A lysine on one strand of polynucleotide kinase sits among several arginines, making a strongly basic patch beside a loop that offers a valine and exposed glycine backbone. This is the target site, and the binder is an 80-residue miniprotein.

Target: MNRKNLTSAAPVLGVDIGRVIIEGDGPDTNFVGGSEADAMRAPAVPGAIEALTRLCRRFEGRVWLVSKCGSKVQQRTRQWLDRTRFFQTTGIPYGHVRFCRDRKDKAPICAELGIGLFVDDRLDVLQAMSGVVPHRFQFLASEAPEGIVPVRSWVEAEAAILEDALLAIAG

Starting binder: NVEIVYYFEGDYIIVETVDGSFRIKIKVPPEVRDQVIKLVKEMREEVEDLNLSERDIKDEFRDLYDDIEDVVEEYERENN

Folding the sequences together gives this model.
Amino acid sequence: MNRKNLTSAAPVLGVDIGRVIIEGDGPDTNFVGGSEADAMRAPAVPGAIEALTRLCRRFEGRVWLVSKCGSKVQQRTRQWLDRTRFFQTTGIPYGHVRFCRDRKDKAPICAELGIGLFVDDRLDVLQAMSGVVPHRFQFLASEAPEGIVPVRSWVEAEAAILEDALLAIAG
Amino acid sequence: NVEIVYYFEGDYIIVETVDGSFRIKIKVPPEVRDQVIKLVKEMREEVEDLNLSERDIKDEFRDLYDDIEDVVEEYERENN
């Protein structure tokens, strides 16, 4: 009944960091197995920065990064975002980052922040968000279970996210 | 078939796949080595018993790194 004003006013997007924004494939290019310098050489996932810049504009800044990691990986992640000028480039507010230690904690974080759309490469994370996040997108997937939208790239993710965001506003 | 081995080099534990695809190296005080080895054996059992993708195996190594660092940080906090 009273959800009309909240959903009609403000869709909120949540985005995982690992393998969604920061490309981490390979034995020595990640944040845990190499030096700090090696971690800072990790590239952005193709199209991520560009898509998130456009999405941030469309969501009027209501975009959050939500990531599971320990304290050292958290520190490296913040350093990577600073060195790539991620927040300045995309327009996502600097404080729109949440870290947790257990992947199951992503769902209550989404509830607290009012996140209604979420992009993650892990199916188990998206399934745990059922009942909290109605629009869930599995990144780097060509198929997904009912209720989850598979997207193979940021081109597909951006299009699917905007389609569902428009439907949420219209409902 | 992914096989995982671990060994020590000085104060560091090395955990890696036999084929060289994944490797982590973490400084571990001698006092918590048994605790850390238990974590490594638990992760290895999960990975070797399941047909995990490369993506999932990398996540298991990252999760292991985080868990070991929690053990080390708690020990150092209590003893320094």

The structures and every effect on binding are computed predictions, not measurements.

That lysine, the target's Lys68, pairs with Asp63 and Asp66 on the binder's second helix. From the same helix, Asp59 reaches the target's Arg19 and Arg122, while Asp67 and Asp70 meet its Arg101. Each step mutates the reference, the best binder so far, and is compared with it.

## Step 1: R44K/R62P

R44K/R62P is predicted to destabilize the complex and is dropped. Binder Arg44 has no lasting target contact, while Arg62 lies against the target's Val32. The mutant cannot be placed reliably. Proline probably disrupts the interface helix, since it lacks a backbone NH, but neither mutation is tested alone.

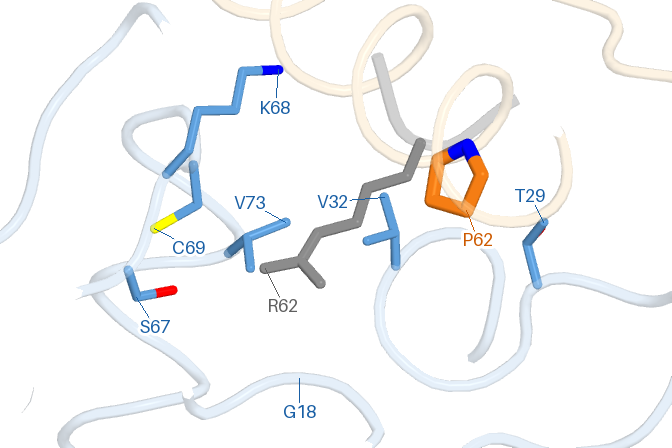
R62P near target Val32, Lys68 and Val73, with the old side chain gray, the new one orange and target residues blue. Throughout, dashed lines are the polar contacts of just the one model drawn; the discussion ignores those that don't recur across predictions.

## Step 2: K58G

K58G is predicted to stabilize the complex and becomes the reference. Binder Lys58 touches the target's Gly24 and hydrogen bonds to its backbone, whereas glycine makes no persistent contact. Lost contacts do not explain a gain, though shedding a positive charge near the target's Arg19 may help.

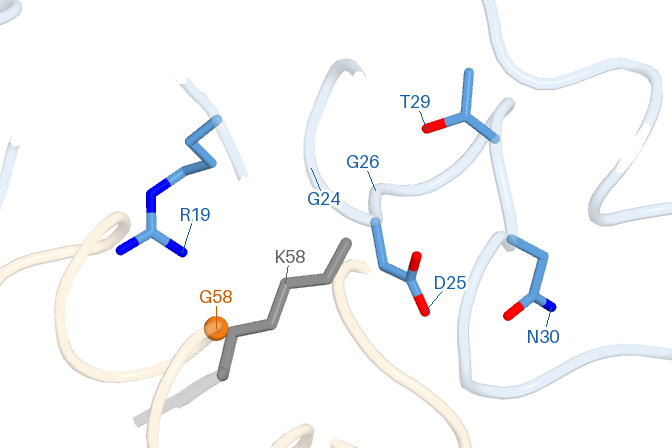
K58G beside target Arg19, Gly24 and Asp25.

## Step 3: D66Q

D66Q is predicted to destabilize the complex severely and is discarded. Binder Asp66 forms a salt bridge with the target's Lys68, fits against Cys69 and Gly70, and hydrogen bonds to the Gly70 backbone. With glutamine, no dependable binding mode emerges, suggesting that a longer, neutral amide cannot replace this short carboxylate.

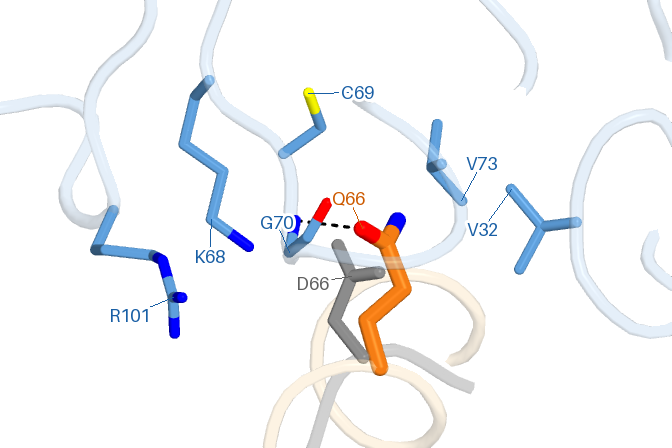
D66Q with target Lys68, Cys69, Gly70 and Arg101.

## Step 4: D59Q/R62K

With D59Q/R62K the complex is predicted to be less stable, so the reference stands. Binder residue 59 trades salt bridges to the target's Arg19 and Arg122 for hydrogen bonds to Arg103 and Arg122. Binder Lys62 keeps the contact with target Val32 and extends along Gly26 to Thr29. The binder shifts, and its Asp66 loses the salt bridge to target Lys68. Neutralizing position 59 is a plausible cause, though not an isolated one.

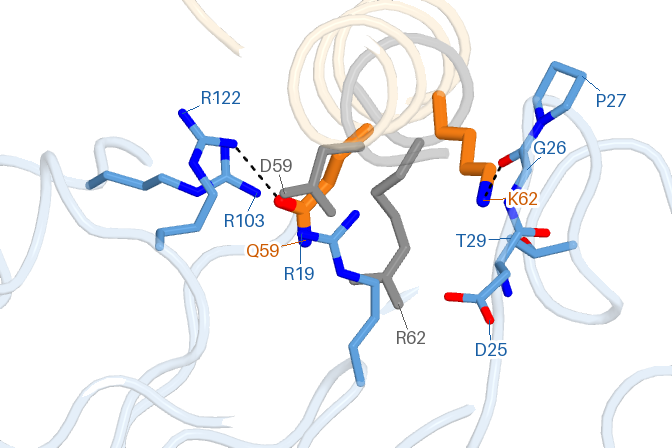
D59Q/R62K among target Arg19, Gly26, Pro27, Arg103 and Arg122.

## Step 5: D63A/E73D

D63A/E73D brings a large predicted destabilization and is set aside. Binder Asp63 bridges the target's Lys68 and Arg103, and binder Glu73 hydrogen bonds to target Ser71. The mutant has no trustworthy placement. Alanine cannot pair with either basic group, which seems the greater loss, although shortening residue 73 could contribute.

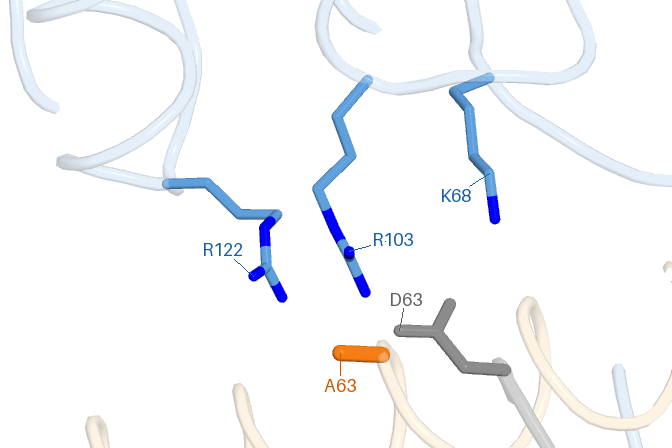
D63A facing target Lys68, Arg103 and Arg122.

## Step 6: I24W/R55E

I24W/R55E is predicted to destabilize the complex strongly and is not kept. Binder Ile24, on the third strand, touches the target's Gly33. Binder Arg55 lies against the target's Arg19 despite their like charges, and hydrogen bonds to it through its own backbone. No convincing complex is modelled, leaving both tryptophan's bulk and the charge reversal as suspects.

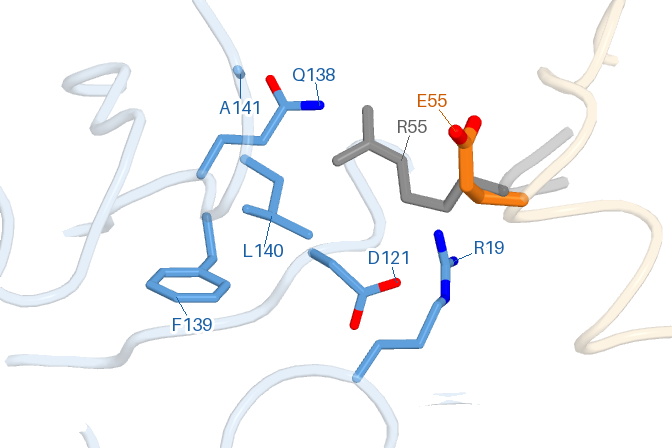
R55E near target Arg19, Asp121 and Leu140.

## Step 7: I24S/R55E

I24S/R55E is also predicted to destabilize the complex strongly, leaving the reference unchanged. The same contacts with target Gly33 and Arg19 are at stake, and placement is again uncertain. Suspicion falls on the shared Glu55, which the target's Asp121 might repel, though tryptophan and serine could each be poor replacements for binder Ile24.

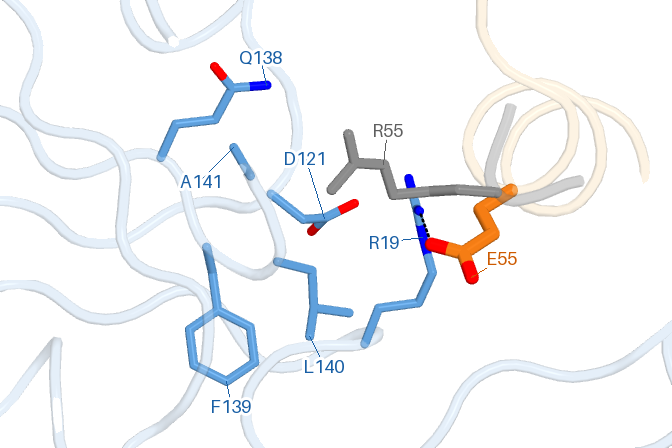
R55E with target Arg19, Asp121 and Phe139.

## Step 8: K25R/R62K/E69D

K25R/R62K/E69D is predicted to stabilize the complex, and all three mutations are carried forward. Binder Asp69 retains glutamate's packing and salt bridge with the target's Lys72 and adds a hydrogen bond to Ser71. In the binder, residue 62 still meets target Val32 and residue 25 still grazes target Gly33, from which Ile24 eases away. The new hydrogen bond may explain the gain, but the credit cannot be divided.

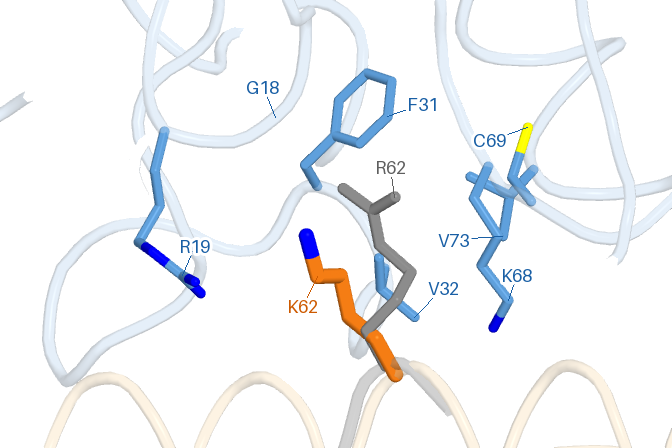
R62K amid target Arg19, Val32 and Val73.

## Step 9: R23S/I24Y/D63Y

A much less stable complex is predicted for R23S/I24Y/D63Y, which is dropped. Binder Arg23 and Ile24 only skim the target loop around Gly33, whereas Asp63 pairs with the target's Lys68 and Arg103. The mutant cannot be docked with confidence. As in step 5, losing that carboxylate is the likeliest reason.

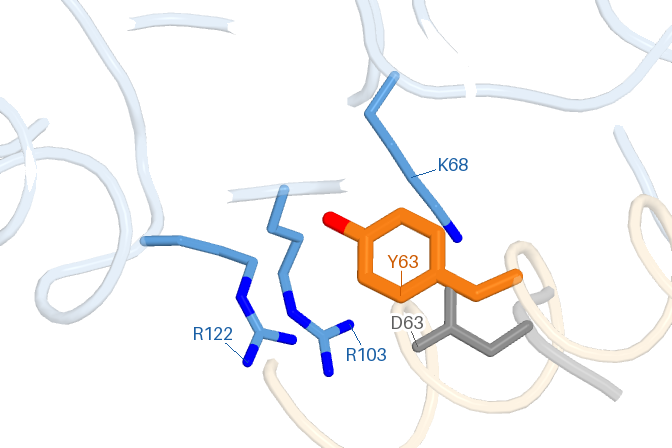
D63Y beside target Lys68, Arg103 and Arg122.

## Step 10: I24V

I24V is predicted to destabilize the complex, so isoleucine stays. Binder Ile24 lightly brushes the target's Val32 and Gly33, and the smaller valine actually sits more firmly against Gly33. The contacts do not account for this result.

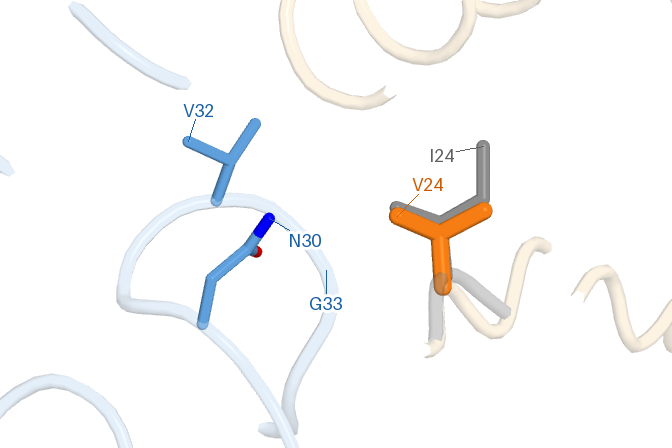
I24V next to target Asn30, Val32 and Gly33.

## Step 11: G58Q/F61L

G58Q/F61L is predicted to stabilize the complex and gives the new reference. Where binder Gly58 scarcely reaches the target's Arg19, glutamine rests against target Asp25 without restoring a positive charge. Binder residue 61 has no sustained target contact before or after.

The binder's third strand also engages: Phe22 and Ile24 close on target Val32, and Arg25 makes a backbone-to-backbone hydrogen bond with it. Meanwhile binder Lys62 leaves that valine, and Asp69 loses its salt bridge to target Lys72. The smaller Leu61 may let the strand settle, but either mutation could be responsible.

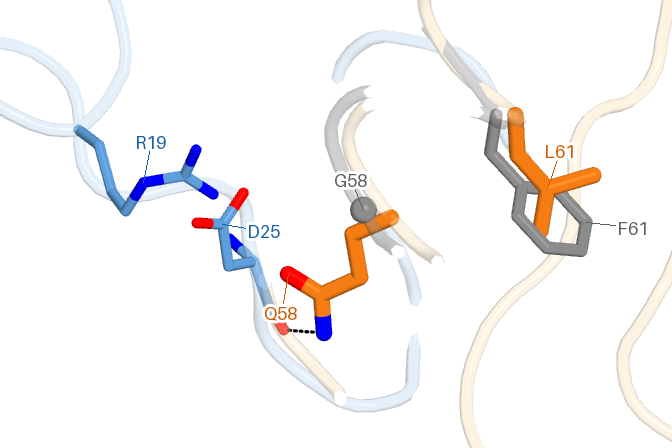
G58Q/F61L with target Arg19 and Asp25.

## Step 12: R25I/R55Y

R25I/R55Y is predicted to destabilize the complex greatly and is rejected. Binder Tyr55 looks well accommodated, keeping arginine's contact with the target's Arg19 and hydrogen bonding to both Arg19 and Asp121. However, binder residue 25 loses its backbone hydrogen bond to target Val32, and binder Phe22 also leaves that valine. The loosened strand may outweigh tyrosine's new contacts, or losing Arg55 may itself be costly.

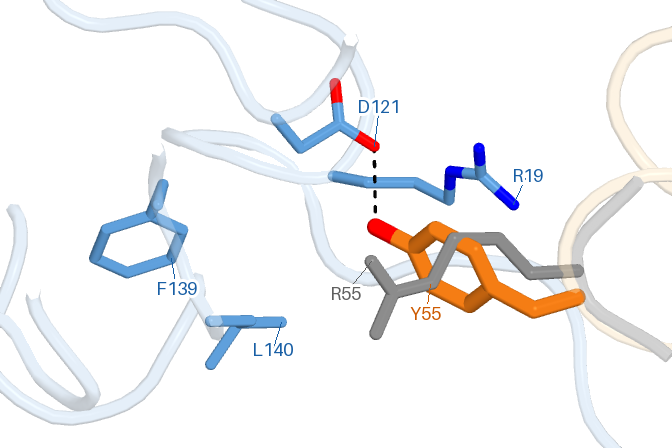
R55Y among target Arg19, Asp121, Phe139 and Leu140.

## Step 13: F22H/D66E

For F22H/D66E the prediction is destabilization, and the reference holds. Binder His22 gives up phenylalanine's contact with target Val32. Binder Glu66 keeps aspartate's partners and adds a salt bridge to the target's Arg101 and contact with Val73. More contacts need not mean a better fit: the longer acid may be strained, or the lost aromatic packing may matter.

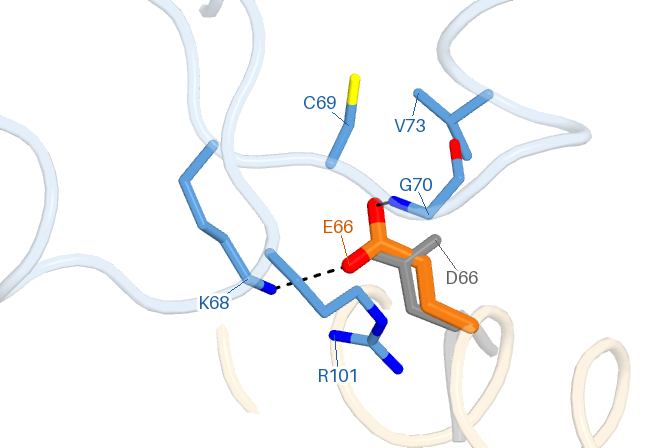
D66E beside target Lys68, Gly70, Val73 and Arg101.

## Step 14: F22H/Y75W

F22H/Y75W leaves predicted stability essentially unchanged and is not adopted. Binder His22 again lets go of target Val32 and only grazes Asp25, while binder residue 75 has no regular partner as tyrosine or tryptophan. Histidine thus appears tolerated, which points toward D66E as the liability in step 13.

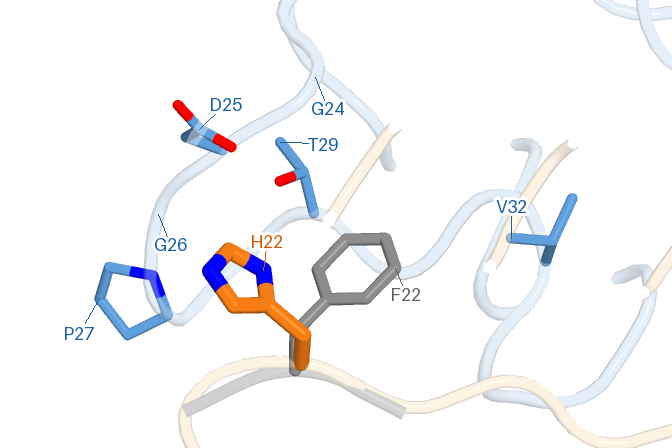
F22H near target Asp25, Gly26 and Val32.

## Step 15: R25T/D63N

R25T/D63N is predicted to destabilize the complex sharply and is discarded. Binder Asn63 offers only a hydrogen bond to the target's Lys68 in place of salt bridges to Lys68 and Arg103. The backbone hydrogen bond from binder residue 25 moves from target Val32 to Gly33, and the binder's Phe22 and Ile24 come off the valine. Both the missing charge and the slipped strand plausibly contribute.

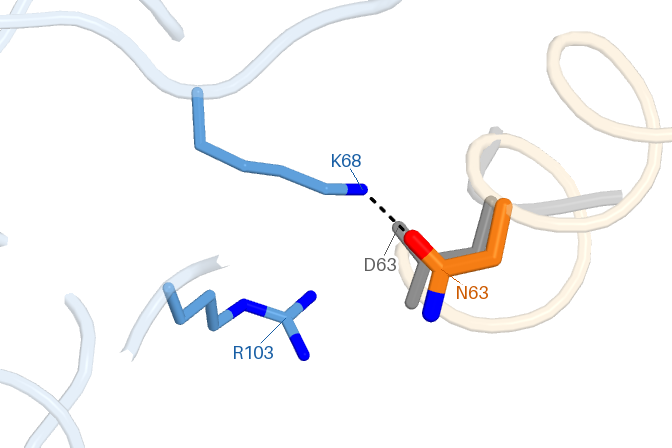
D63N facing target Lys68 and Arg103.

## Step 16: R55W

R55W alone causes a large predicted destabilization, so arginine stays. Tryptophan keeps contact with the target's Arg19 and adds Leu140, yet the binder's Phe22, Ile24 and Arg25 all lose their hold on target Val32. As may also happen with tyrosine, a rigid ring here seems to reseat the binder at the strand's expense.

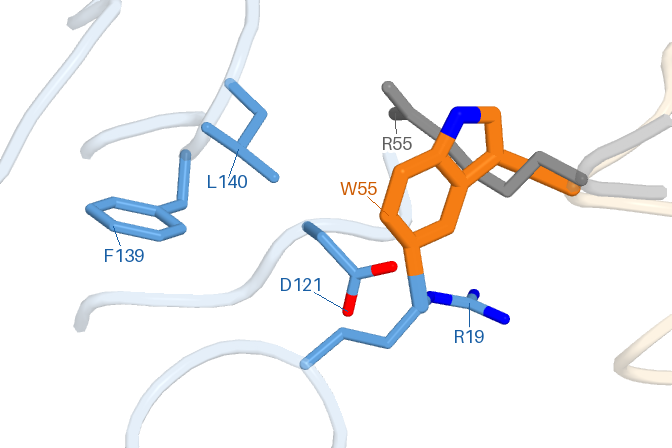
R55W with target Arg19, Asp121, Phe139 and Leu140.

## Step 17: S21K/F22H

S21K/F22H is predicted to be roughly neutral, and the reference is retained. Binder Ser21 just reaches the target's Gly26 and Pro27, and Phe22 touches target Val32; neither replacement holds a contact. Elsewhere, binder Arg55 gains a salt bridge to target Asp121, and binder Gln58 hydrogen bonds to target Gly24 and Asp25. These gains may compensate, or both mutated positions may simply be peripheral.

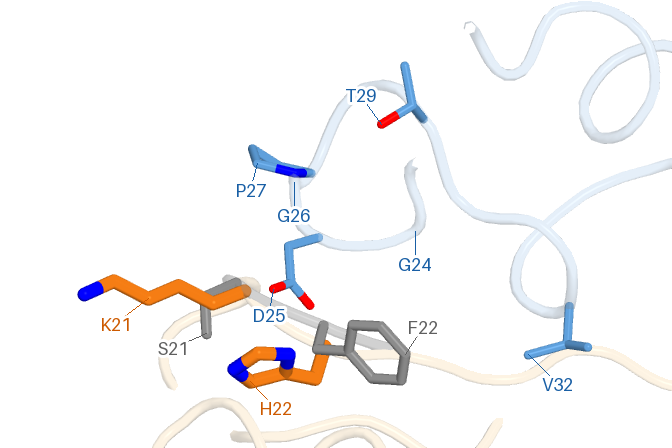
S21K/F22H beside target Gly26, Pro27 and Val32.

## Step 18: Y65W/D66W/D67Y

Y65W/D66W/D67Y is predicted to destabilize the complex severely and is dropped. Binder Tyr65 nestles among the target's Val32, Lys72 and Val73, while binder Asp66 and Asp67 pair with target Lys68 and Arg101, respectively. No reliable arrangement is found for the mutant, probably because the large aromatics both remove complementary charge and crowd the surface.

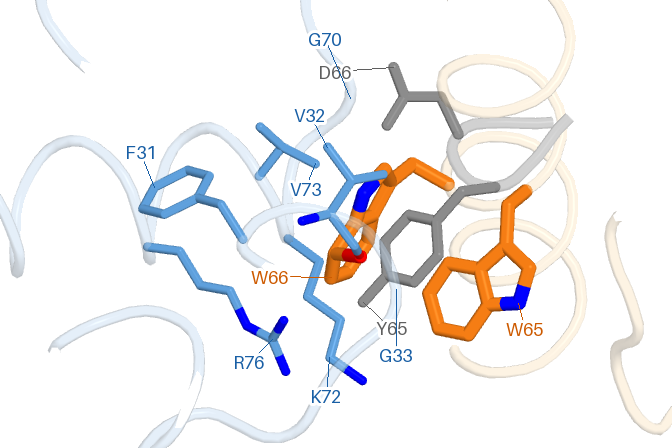
Y65W/D66W near target Val32, Gly70, Lys72 and Val73.

## The resulting design

The best design is the reference from step 11. It carries K25R/K58Q/F61L/R62K/E69D and is predicted to form a far more stable complex than the starting binder, with a confidently modelled interface.

Final binder: NVEIVYYFEGDYIIVETVDGSFRIRIKVPPEVRDQVIKLVKEMREEVEDLNLSERDIQDELKDLYDDIDDVVEEYERENN

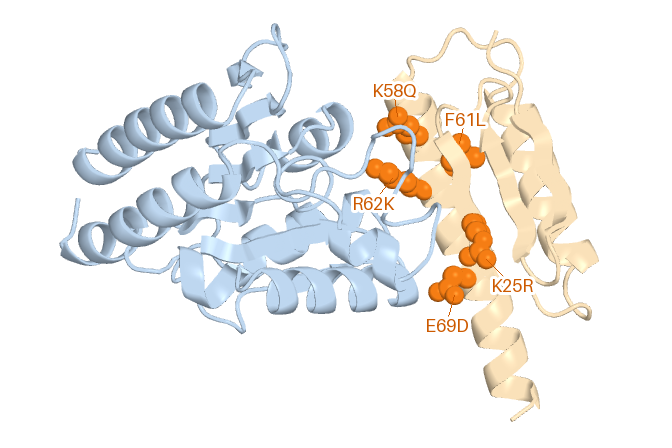
The whole final complex, with the target pale blue, the binder pale orange and side chains that differ from the start as orange spheres.

Above all, the predictions favor an acidic helix face. Binder Asp59 meets the target's Arg19 and Arg122, Asp63 its Lys68 and Arg103, and Asp66 its Lys68 and Gly70 backbone. The case is most direct for Asp66, the only one mutated alone. Binder Asp67 and Asp70 extend this face to target Arg101, and binder Tyr65 supplies nonpolar packing, though their separate contributions are untested.

They also favor keeping binder Arg55 against target Arg19, and the third strand against target Val32 through Ile24 and the backbone of Arg25. Binder position 58 does better uncharged than as lysine. Leu61, Lys62 and Asp69 belong to favored combinations, while positions 21, 22 and 75 appear tolerant.

The predictions disfavor neutralizing or enlarging the central aspartates, replacing Ile24 even with valine, and placing tryptophan at 55. Tyrosine or glutamate at 55 and proline at 62 are probably best avoided too. Extra local contacts are not expected to help when they come with a loosened strand or a lost central salt bridge.